# Substitutions in a nanobody against a bacterial toxin

Target, a bacterial toxin: MEFEWDPVKSAANYKKHGVSFTEALELFGDPERIEVVLSYQEERRFAVVGMVRGKHWTAIITYREGRTRIISVRRSHPKEERAYDENL

Starting nanobody, numbered sequentially along the chain: QVQLQESGGGLVQAGGSLRLSCTTSGFWFLIQRLSWFRQAPGEEREFVGRIHIRTGKIRYADSVKGRFTISRDNAKNTFYLQMNSLKTEDTAVYYCAAKLGSAFHNYWGQGTQVTVSS

The predicted pose of the binder on its target:
């Protein structure tokens, strides 16, 4: 799996949410992660829920030319946590 | 959207066996995990077992390990719960539930009644 992102957005994500996109790569190593499609007309986005440093995080991503583009990463909302936990 | 329909429930004596089926249709190809739950009257819904579609990994609740087996028939888009050595405490409505990549919530069947008499 190959990743890409805007380094400025990764730094802003760290300032706002306490995680950089590099640190968030741990999420994609979680075999129990769940992925849910978010509908878009032109470019489809996905919410990926997984564990980073023992807590639930949600990454917003898109797939481009075989690469995974990370758009943002935030703490999971309660329904995302529940979906992850209920499907272990 | 996916549709789930359980079947195969009924009355069985303790020590007997029963096989439940969960037939899937609609967007069944998006299923990532398929689970069995049960609910006895006045009780909360209880996890029974789950199969992860991509890996084939199966988990069971401790209360059913060694007695219940989950399997799948890919040609029929059907999942099975083989229940052996049944006990009266296994009496419940049994549900199948699917986690798809289209939503955070599970999709649920309507359930099938299993009654184990002593």

All structures and binding effects described here were computed, and none was measured experimentally.

## Lys99Leu

The predicted interaction between the target and the Lys99Leu mutant benefited greatly. In the binder's CDR3, lysine had rested against target Ile34 and Asn87, whereas leucine touched only Ile34. Binder Arg33 also shifted its hydrogen bonding from the backbone of target Glu32 to that of Ala83 and Tyr84. Replacing a charge beside nonpolar Ile34 probably helped. This mutant became the running best.

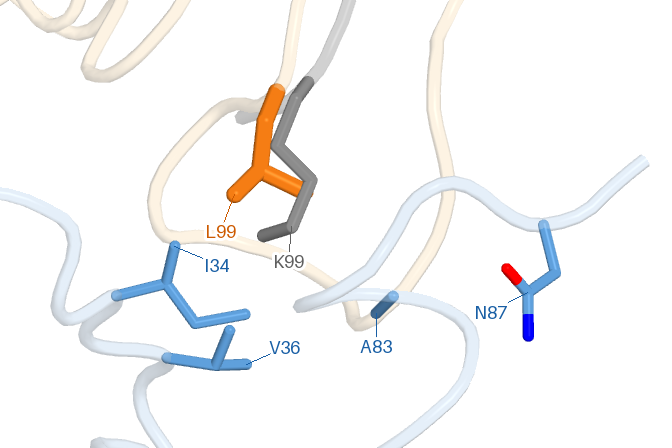
Lys99Leu, with the old side chain gray, the new one orange, and target Ile34, Val36, Ala83 and Asn87 blue. Throughout, dashed lines are the polar contacts of just the one model drawn; the text goes by what most predictions agree on, which may be fewer bonds.

## Gln32Phe and Leu99Val

With Gln32Phe in CDR1 and Leu99Val in CDR3, predicted affinity fell far below that of the running best. Binder Gln32 had hydrogen-bonded to the backbone of target Glu35, which a phenylalanine side chain cannot do, and valine may have been too short to cover target Ile34. The mutant could not be placed reliably on the target, so both explanations remained conjecture.

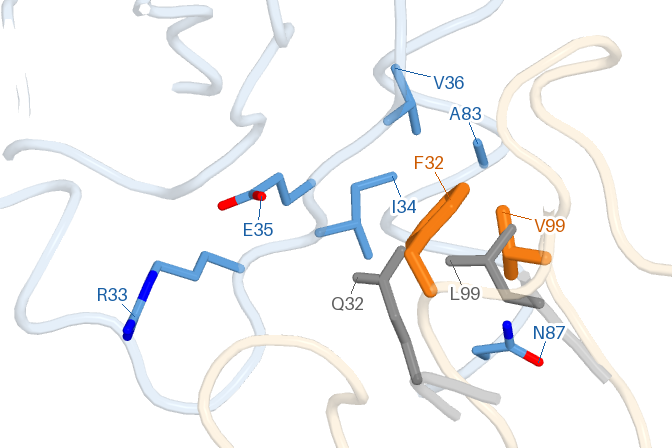
Gln32Phe and Leu99Val, with target residues including Ile34, Glu35 and Val36.

## Lys57Tyr and Gly101Leu

Together, Lys57Tyr in CDR2 and Gly101Leu in CDR3 were favorable for predicted binding. Tyrosine lay against target Pro31 and Glu32, as lysine had. Leucine kept glycine's main-chain hydrogen bond with target Val37 and added contact with target Glu35, which also gained a salt bridge to binder Arg54. The added packing may have helped, although neither substitution was tested alone. Both joined Lys99Leu in the running best.

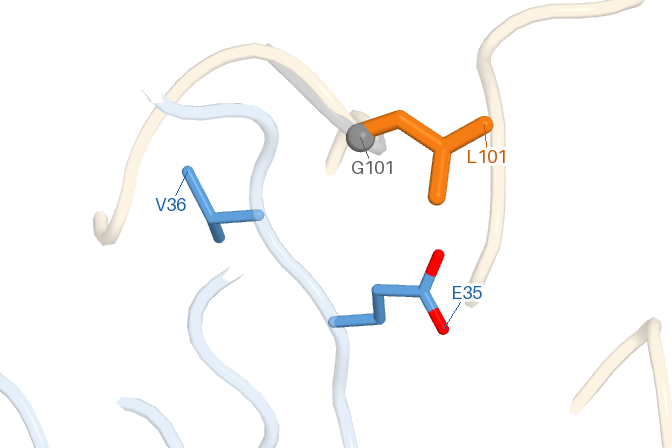
Gly101Leu beside target Glu35 and Val36.

## Thr55Phe

The modeled interaction with the target was essentially unaffected by Thr55Phe in CDR2. Threonine had touched target Pro31 and hydrogen-bonded to its backbone, while phenylalanine leaned on target Arg33. Binder Asn106 gained hydrogen bonds to the backbone of target Arg82 and Ala83. Gains and losses apparently balanced, and the running best kept threonine.

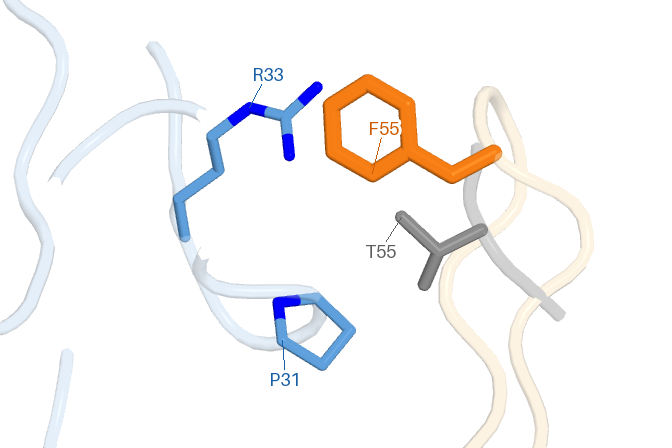
Thr55Phe near target Pro31 and Arg33.

## Arg54Gly and Ser102Asn

With Arg54Gly in CDR2 and Ser102Asn in CDR3, computed affinity stayed about where it was, and neither was kept. Glycine gave up a salt bridge with target Glu35 but also removed a positive charge near target Arg33, effects that may have canceled. Asparagine, like serine, only grazed target Val36 and Val37, while also brushing Tyr40.

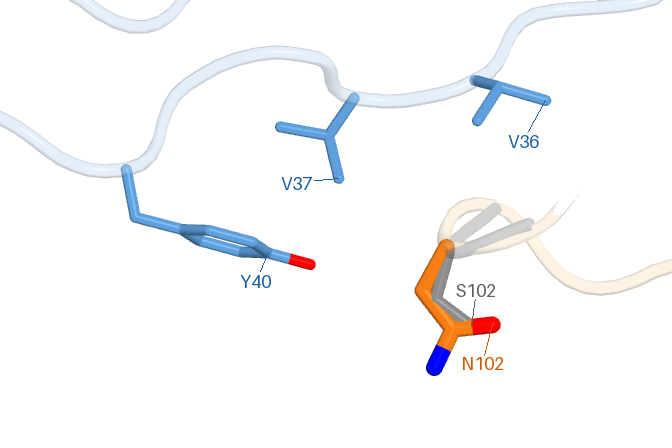
Ser102Asn with target Val36, Val37 and Tyr40.

## Thr55Ile and Arg59His

The CDR2 pair Thr55Ile and Arg59His was roughly neutral for predicted binding. Isoleucine stayed against target Pro31 but lacked the hydroxyl that had bonded to its backbone. Histidine replaced a salt bridge to target Glu32 with a hydrogen bond. New contacts from binder Asn106 to target Ala83 and Glu86 may have compensated. The running best was unchanged.

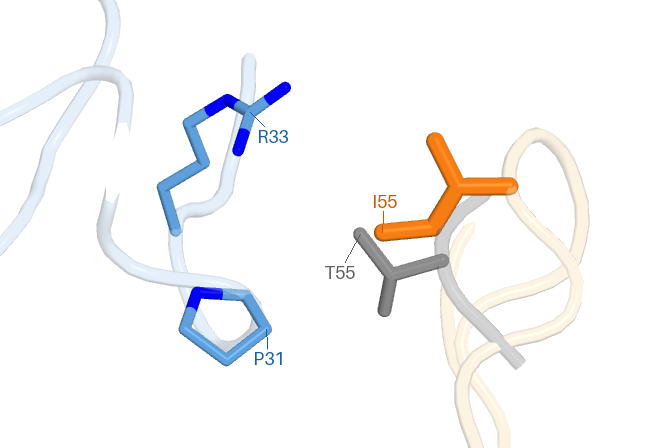
Thr55Ile near target Pro31 and Arg33.

## Tyr57Asn and Phe104Val

The predicted interaction suffered in the mutant carrying Tyr57Asn and Phe104Val. In CDR3, Phe104 had filled a largely nonpolar site formed by target strand residues Ile34, Val36, Ala47 and Val49 and helix residues Lys79, Glu80 and Ala83. Valine reached only Val36 and Lys79. In CDR2, asparagine kept contact with target Pro31 but lost Glu32. Underfilling the site was a plausible cause, though the two effects could not be separated.

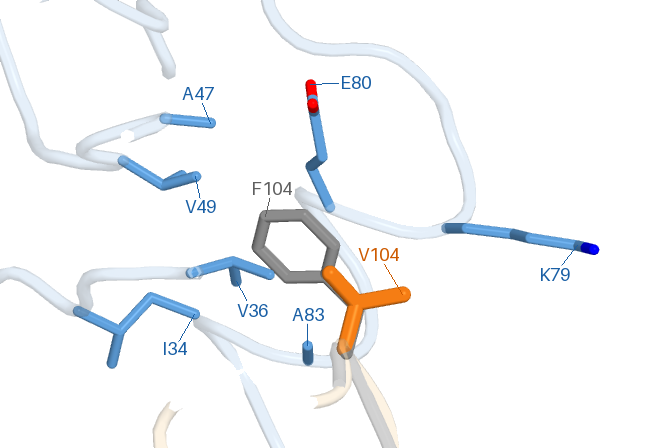
Phe104Val among target Ile34, Val36, Ala47, Val49, Lys79, Glu80 and Ala83.

## Arg50Gln

With Arg50Gln in CDR2, the binder's predicted affinity fell. Arginine had hydrogen-bonded to the backbone of target Asp85 and lain against Glu86, whereas glutamine bonded to target Asn87. Binder Arg33 also abandoned its bonds to target Ala83, Tyr84 and Glu86 in favor of Glu32. A long, positive side chain at position 50 seemed better suited to holding the target's acidic tail in place.

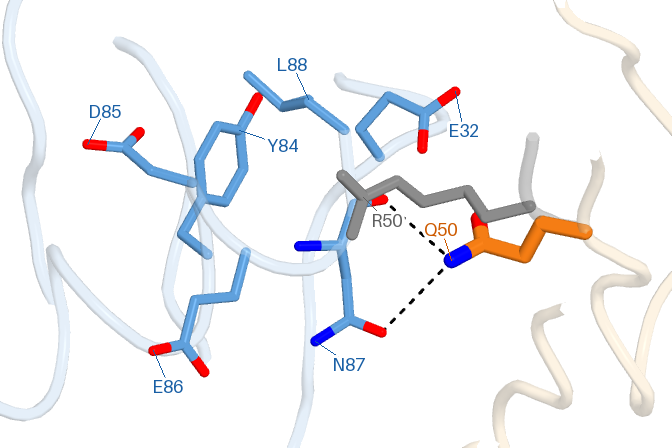
Arg50Gln with target Glu32 and the stretch from Tyr84 to Leu88.

## Arg54Trp and Ser102Tyr

Arg54Trp in CDR2 with Ser102Tyr in CDR3 was unfavorable for modeled binding. Tryptophan lost the salt bridge to target Glu35 and hardly met that residue, while tyrosine only skimmed target Val36 and Val37. Binder Phe104 also lost touch with target Ala47. Because losing the same salt bridge had been tolerated in the Arg54Gly mutant, poorly accommodated bulk was the likelier explanation.

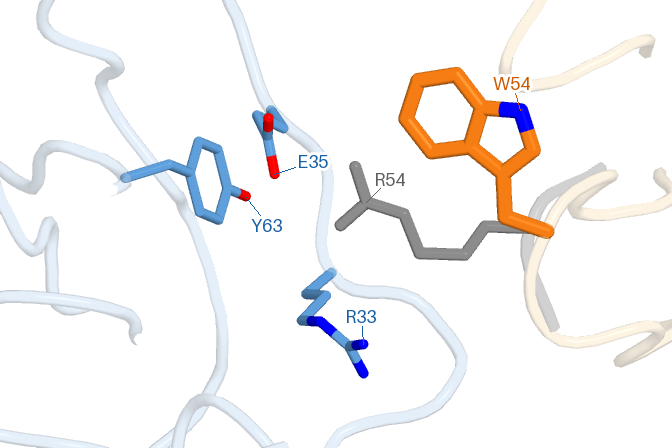
Arg54Trp near target Arg33, Glu35 and Tyr63.

## Thr55Glu and Leu101Phe

The computed interaction was largely unaffected by Thr55Glu in CDR2 and Leu101Phe in CDR3, and neither was carried forward. Glutamate traded the hydrogen bond to target Pro31 for a salt bridge with target Arg33. Phenylalanine reproduced leucine's contact with target Glu35 and its main-chain bond to Val37, suggesting that the ring had little more to offer.

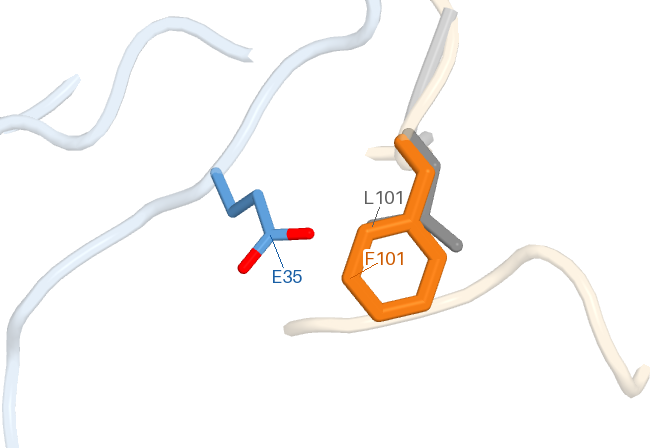
Leu101Phe beside target Glu35.

## Tyr57Val

With Tyr57Val, predicted affinity remained close to that of the running best, which retained tyrosine. Valine met the same target loop residues, Pro31 and Glu32. A modest nonpolar surface therefore seemed sufficient at this CDR2 position, with no need for a ring or hydroxyl.

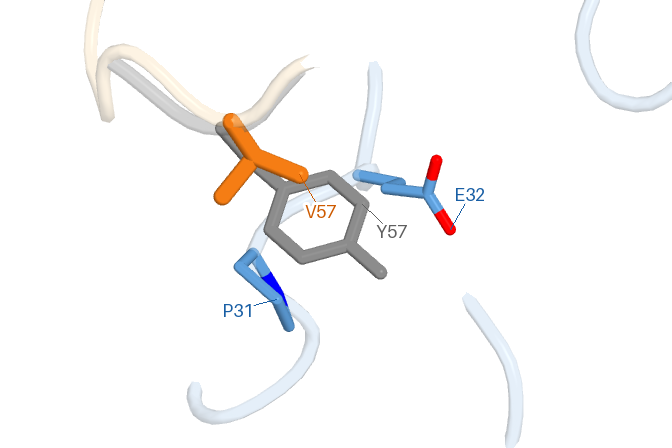
Tyr57Val beside target Pro31 and Glu32.

## Arg33Met

Arg33Met in the binder's CDR1 was strongly unfavorable for predicted binding. Arginine had donated hydrogen bonds to the backbone of target Ala83 and Tyr84 and formed a salt bridge with Glu86. Methionine settled against target Ile34, and binder Thr55 lost its hold on target Pro31. Carbonyls at a helix end, next to an acidic residue, suit a positive hydrogen-bond donor, and nonpolar contact was apparently a poor replacement.

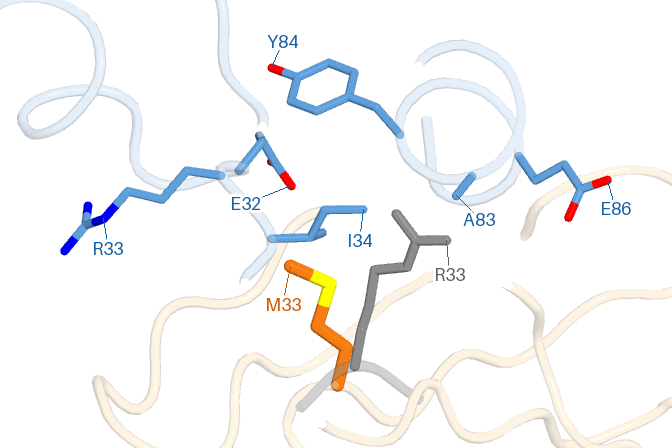
Binder Arg33Met, with target residues including Ile34, Ala83, Tyr84 and Glu86.

## Phe104Asp

The modeled interaction between the target and the Phe104Asp mutant suffered. At this CDR3 position, aspartate touched target Val36 and formed a salt bridge with Lys79, but lost Ile34, Ala47, Val49, Glu80 and Ala83. The new ion pair probably could not repay the lost packing and the cost of placing a charge near nonpolar residues.

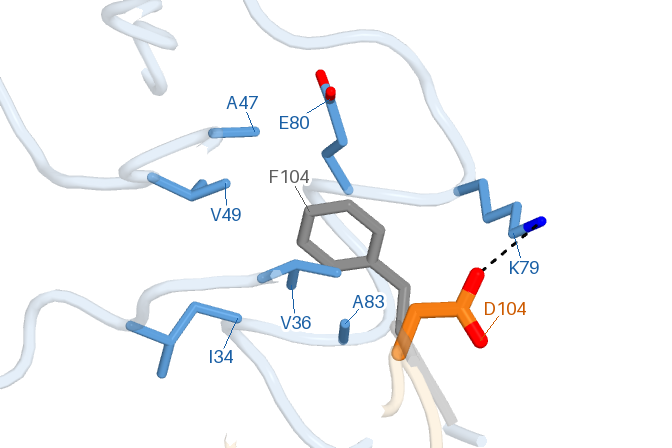
Phe104Asp, with target residues including Val36, Ala47, Val49 and Lys79.

## Leu99Phe and Phe104Tyr

With Leu99Phe and Phe104Tyr, both in CDR3, computed affinity dropped. Binder Phe99 reached beyond target Ile34 to Val36 and Ala83, while binder Tyr104 lost target Ile34, Ala47 and Val49. The rings may have crowded each other, or the hydroxyl may have been unwelcome against the nonpolar strands. This mutant could not distinguish the two.

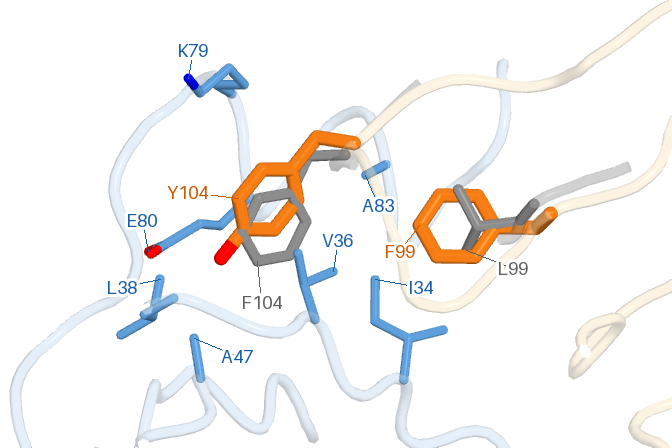
Leu99Phe and Phe104Tyr, with target residues including Ile34, Val36, Ala47 and Ala83.

## Thr55Ile and Phe104Val

Combining Thr55Ile in CDR2 with Phe104Val in CDR3 was highly unfavorable for predicted binding. Valine again reached only target Val36 and Lys79, and isoleucine could not hydrogen-bond to target Pro31. Binder Arg33 and His52 also lost bonds to the backbone of target Tyr84 and Glu32, respectively. Earlier tolerance of Thr55Ile cast suspicion on valine, although the losses may have compounded.

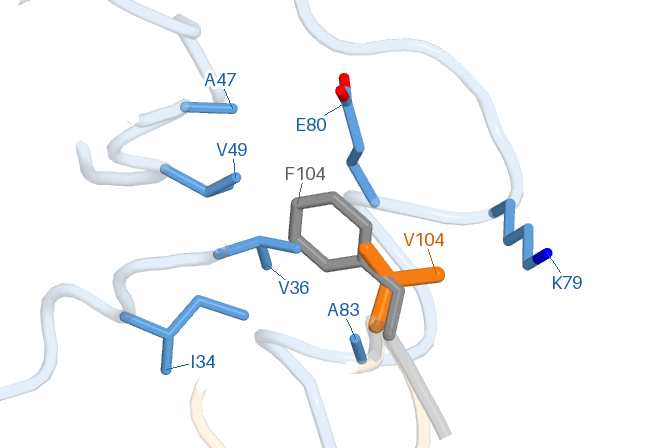
Phe104Val, with target residues including Ile34, Val36, Val49 and Lys79.

## His52Asn and Tyr57Phe

The predicted interaction was little affected by the CDR2 substitutions His52Asn and Tyr57Phe, so the running best stood. Histidine had hydrogen-bonded to the backbone of target Glu32, and asparagine instead engaged that of target Pro31 and Arg33, apparently an even exchange. Phenylalanine preserved tyrosine's contacts with target Pro31 and Glu32.

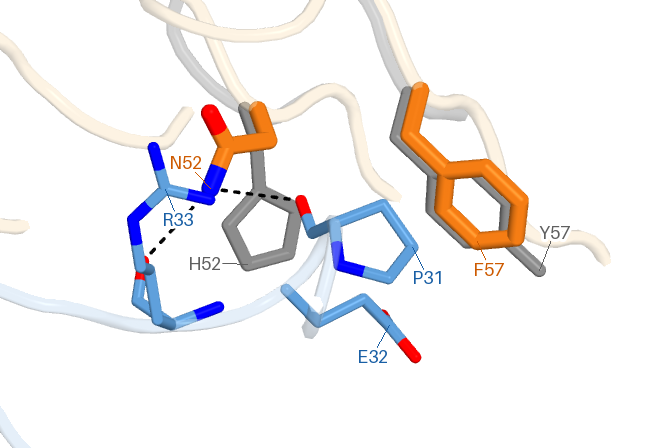
His52Asn and Tyr57Phe with target Pro31, Glu32 and Arg33.

## Ala103Ser

With Ala103Ser in CDR3, expected affinity held roughly steady, and the substitution was not kept. Both side chains made only glancing contact with target Val36, so the added hydroxyl probably had little to gain or disturb.

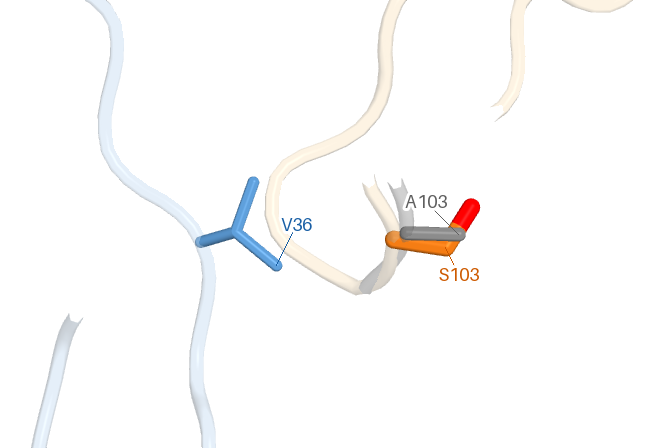
Ala103Ser near target Val36.

## Leu100Ile and Asn106Arg

The CDR3 pair Leu100Ile and Asn106Arg was unfavorable for computed binding. Isoleucine still brushed target Val36 but lost a faint contact with Glu35. Arginine formed a salt bridge with target Glu86, which asparagine had scarcely reached, and binder Arg33 gained contacts with target Glu32, Ile34 and Tyr84. These changes, mostly gains, did not explain the decline.

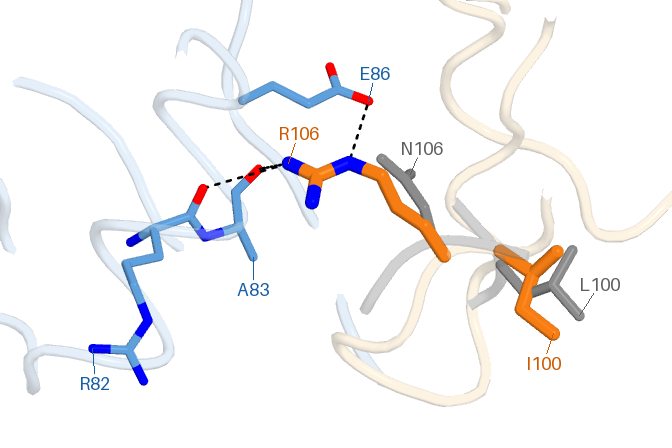
Leu100Ile and Asn106Arg with target Arg82, Ala83 and Glu86.

## Arg59His

The modeled interaction between the target and the Arg59His mutant was essentially unaffected, and arginine was retained. The salt bridge from this CDR2 position to target Glu32 again became a hydrogen bond, while binder Arg45 gained contact with target Leu88. A polar partner for Glu32 appeared to be enough.

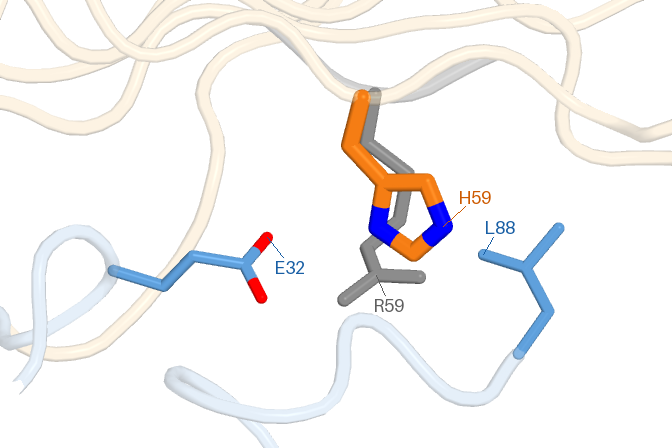
Arg59His with target Glu32 and Leu88.

## What the target wanted from a binder

The best design overall carried Lys57Tyr, Lys99Leu and Gly101Leu, and was predicted to bind far better than the starting nanobody.

Final sequence: QVQLQESGGGLVQAGGSLRLSCTTSGFWFLIQRLSWFRQAPGEEREFVGRIHIRTGYIRYADSVKGRFTISRDNAKNTFYLQMNSLKTEDTAVYYCAALLLSAFHNYWGQGTQVTVSS

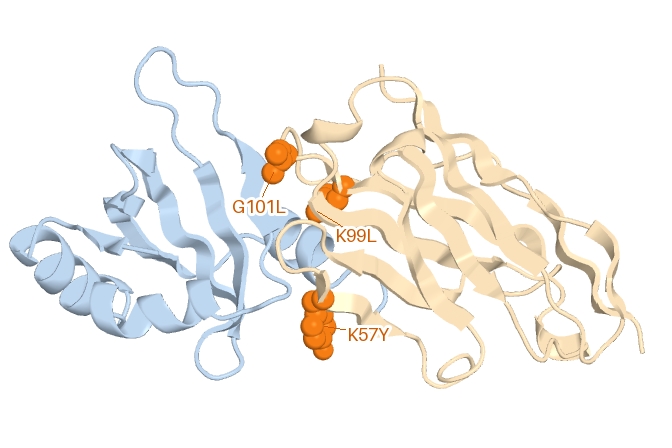
The final complex, with the target pale blue, the binder pale orange, and the Lys57Tyr, Lys99Leu and Gly101Leu side chains as orange spheres.

The predictions favored a nonpolar CDR3 core, with binder Leu99 against target Ile34 and binder Phe104 filling the site between the target's strands and helix. They also favored arginines at binder positions 33 and 50, bonded to the target backbone from Ala83 to Asp85 and lying beside acidic Glu86. Binder Tyr57 and Leu101 helped as a pair, although valine served about equally at 57, and phenylalanine was tolerated at either position in double mutants.

Binder positions 52, 55, 59 and 103 accepted other side chains without clear predicted gain. The models argued against lysine at 99, aspartate at 104, and uncharged replacements for Arg33 or Arg50. With less certainty, since these came in pairs, they also disfavored valine or tyrosine at 104, bulky aromatics at 54 and 102, Gln32Phe with Leu99Val, and Leu100Ile with Asn106Arg. An added salt bridge did not reliably improve predicted binding, and was a poor trade for nonpolar packing at 104.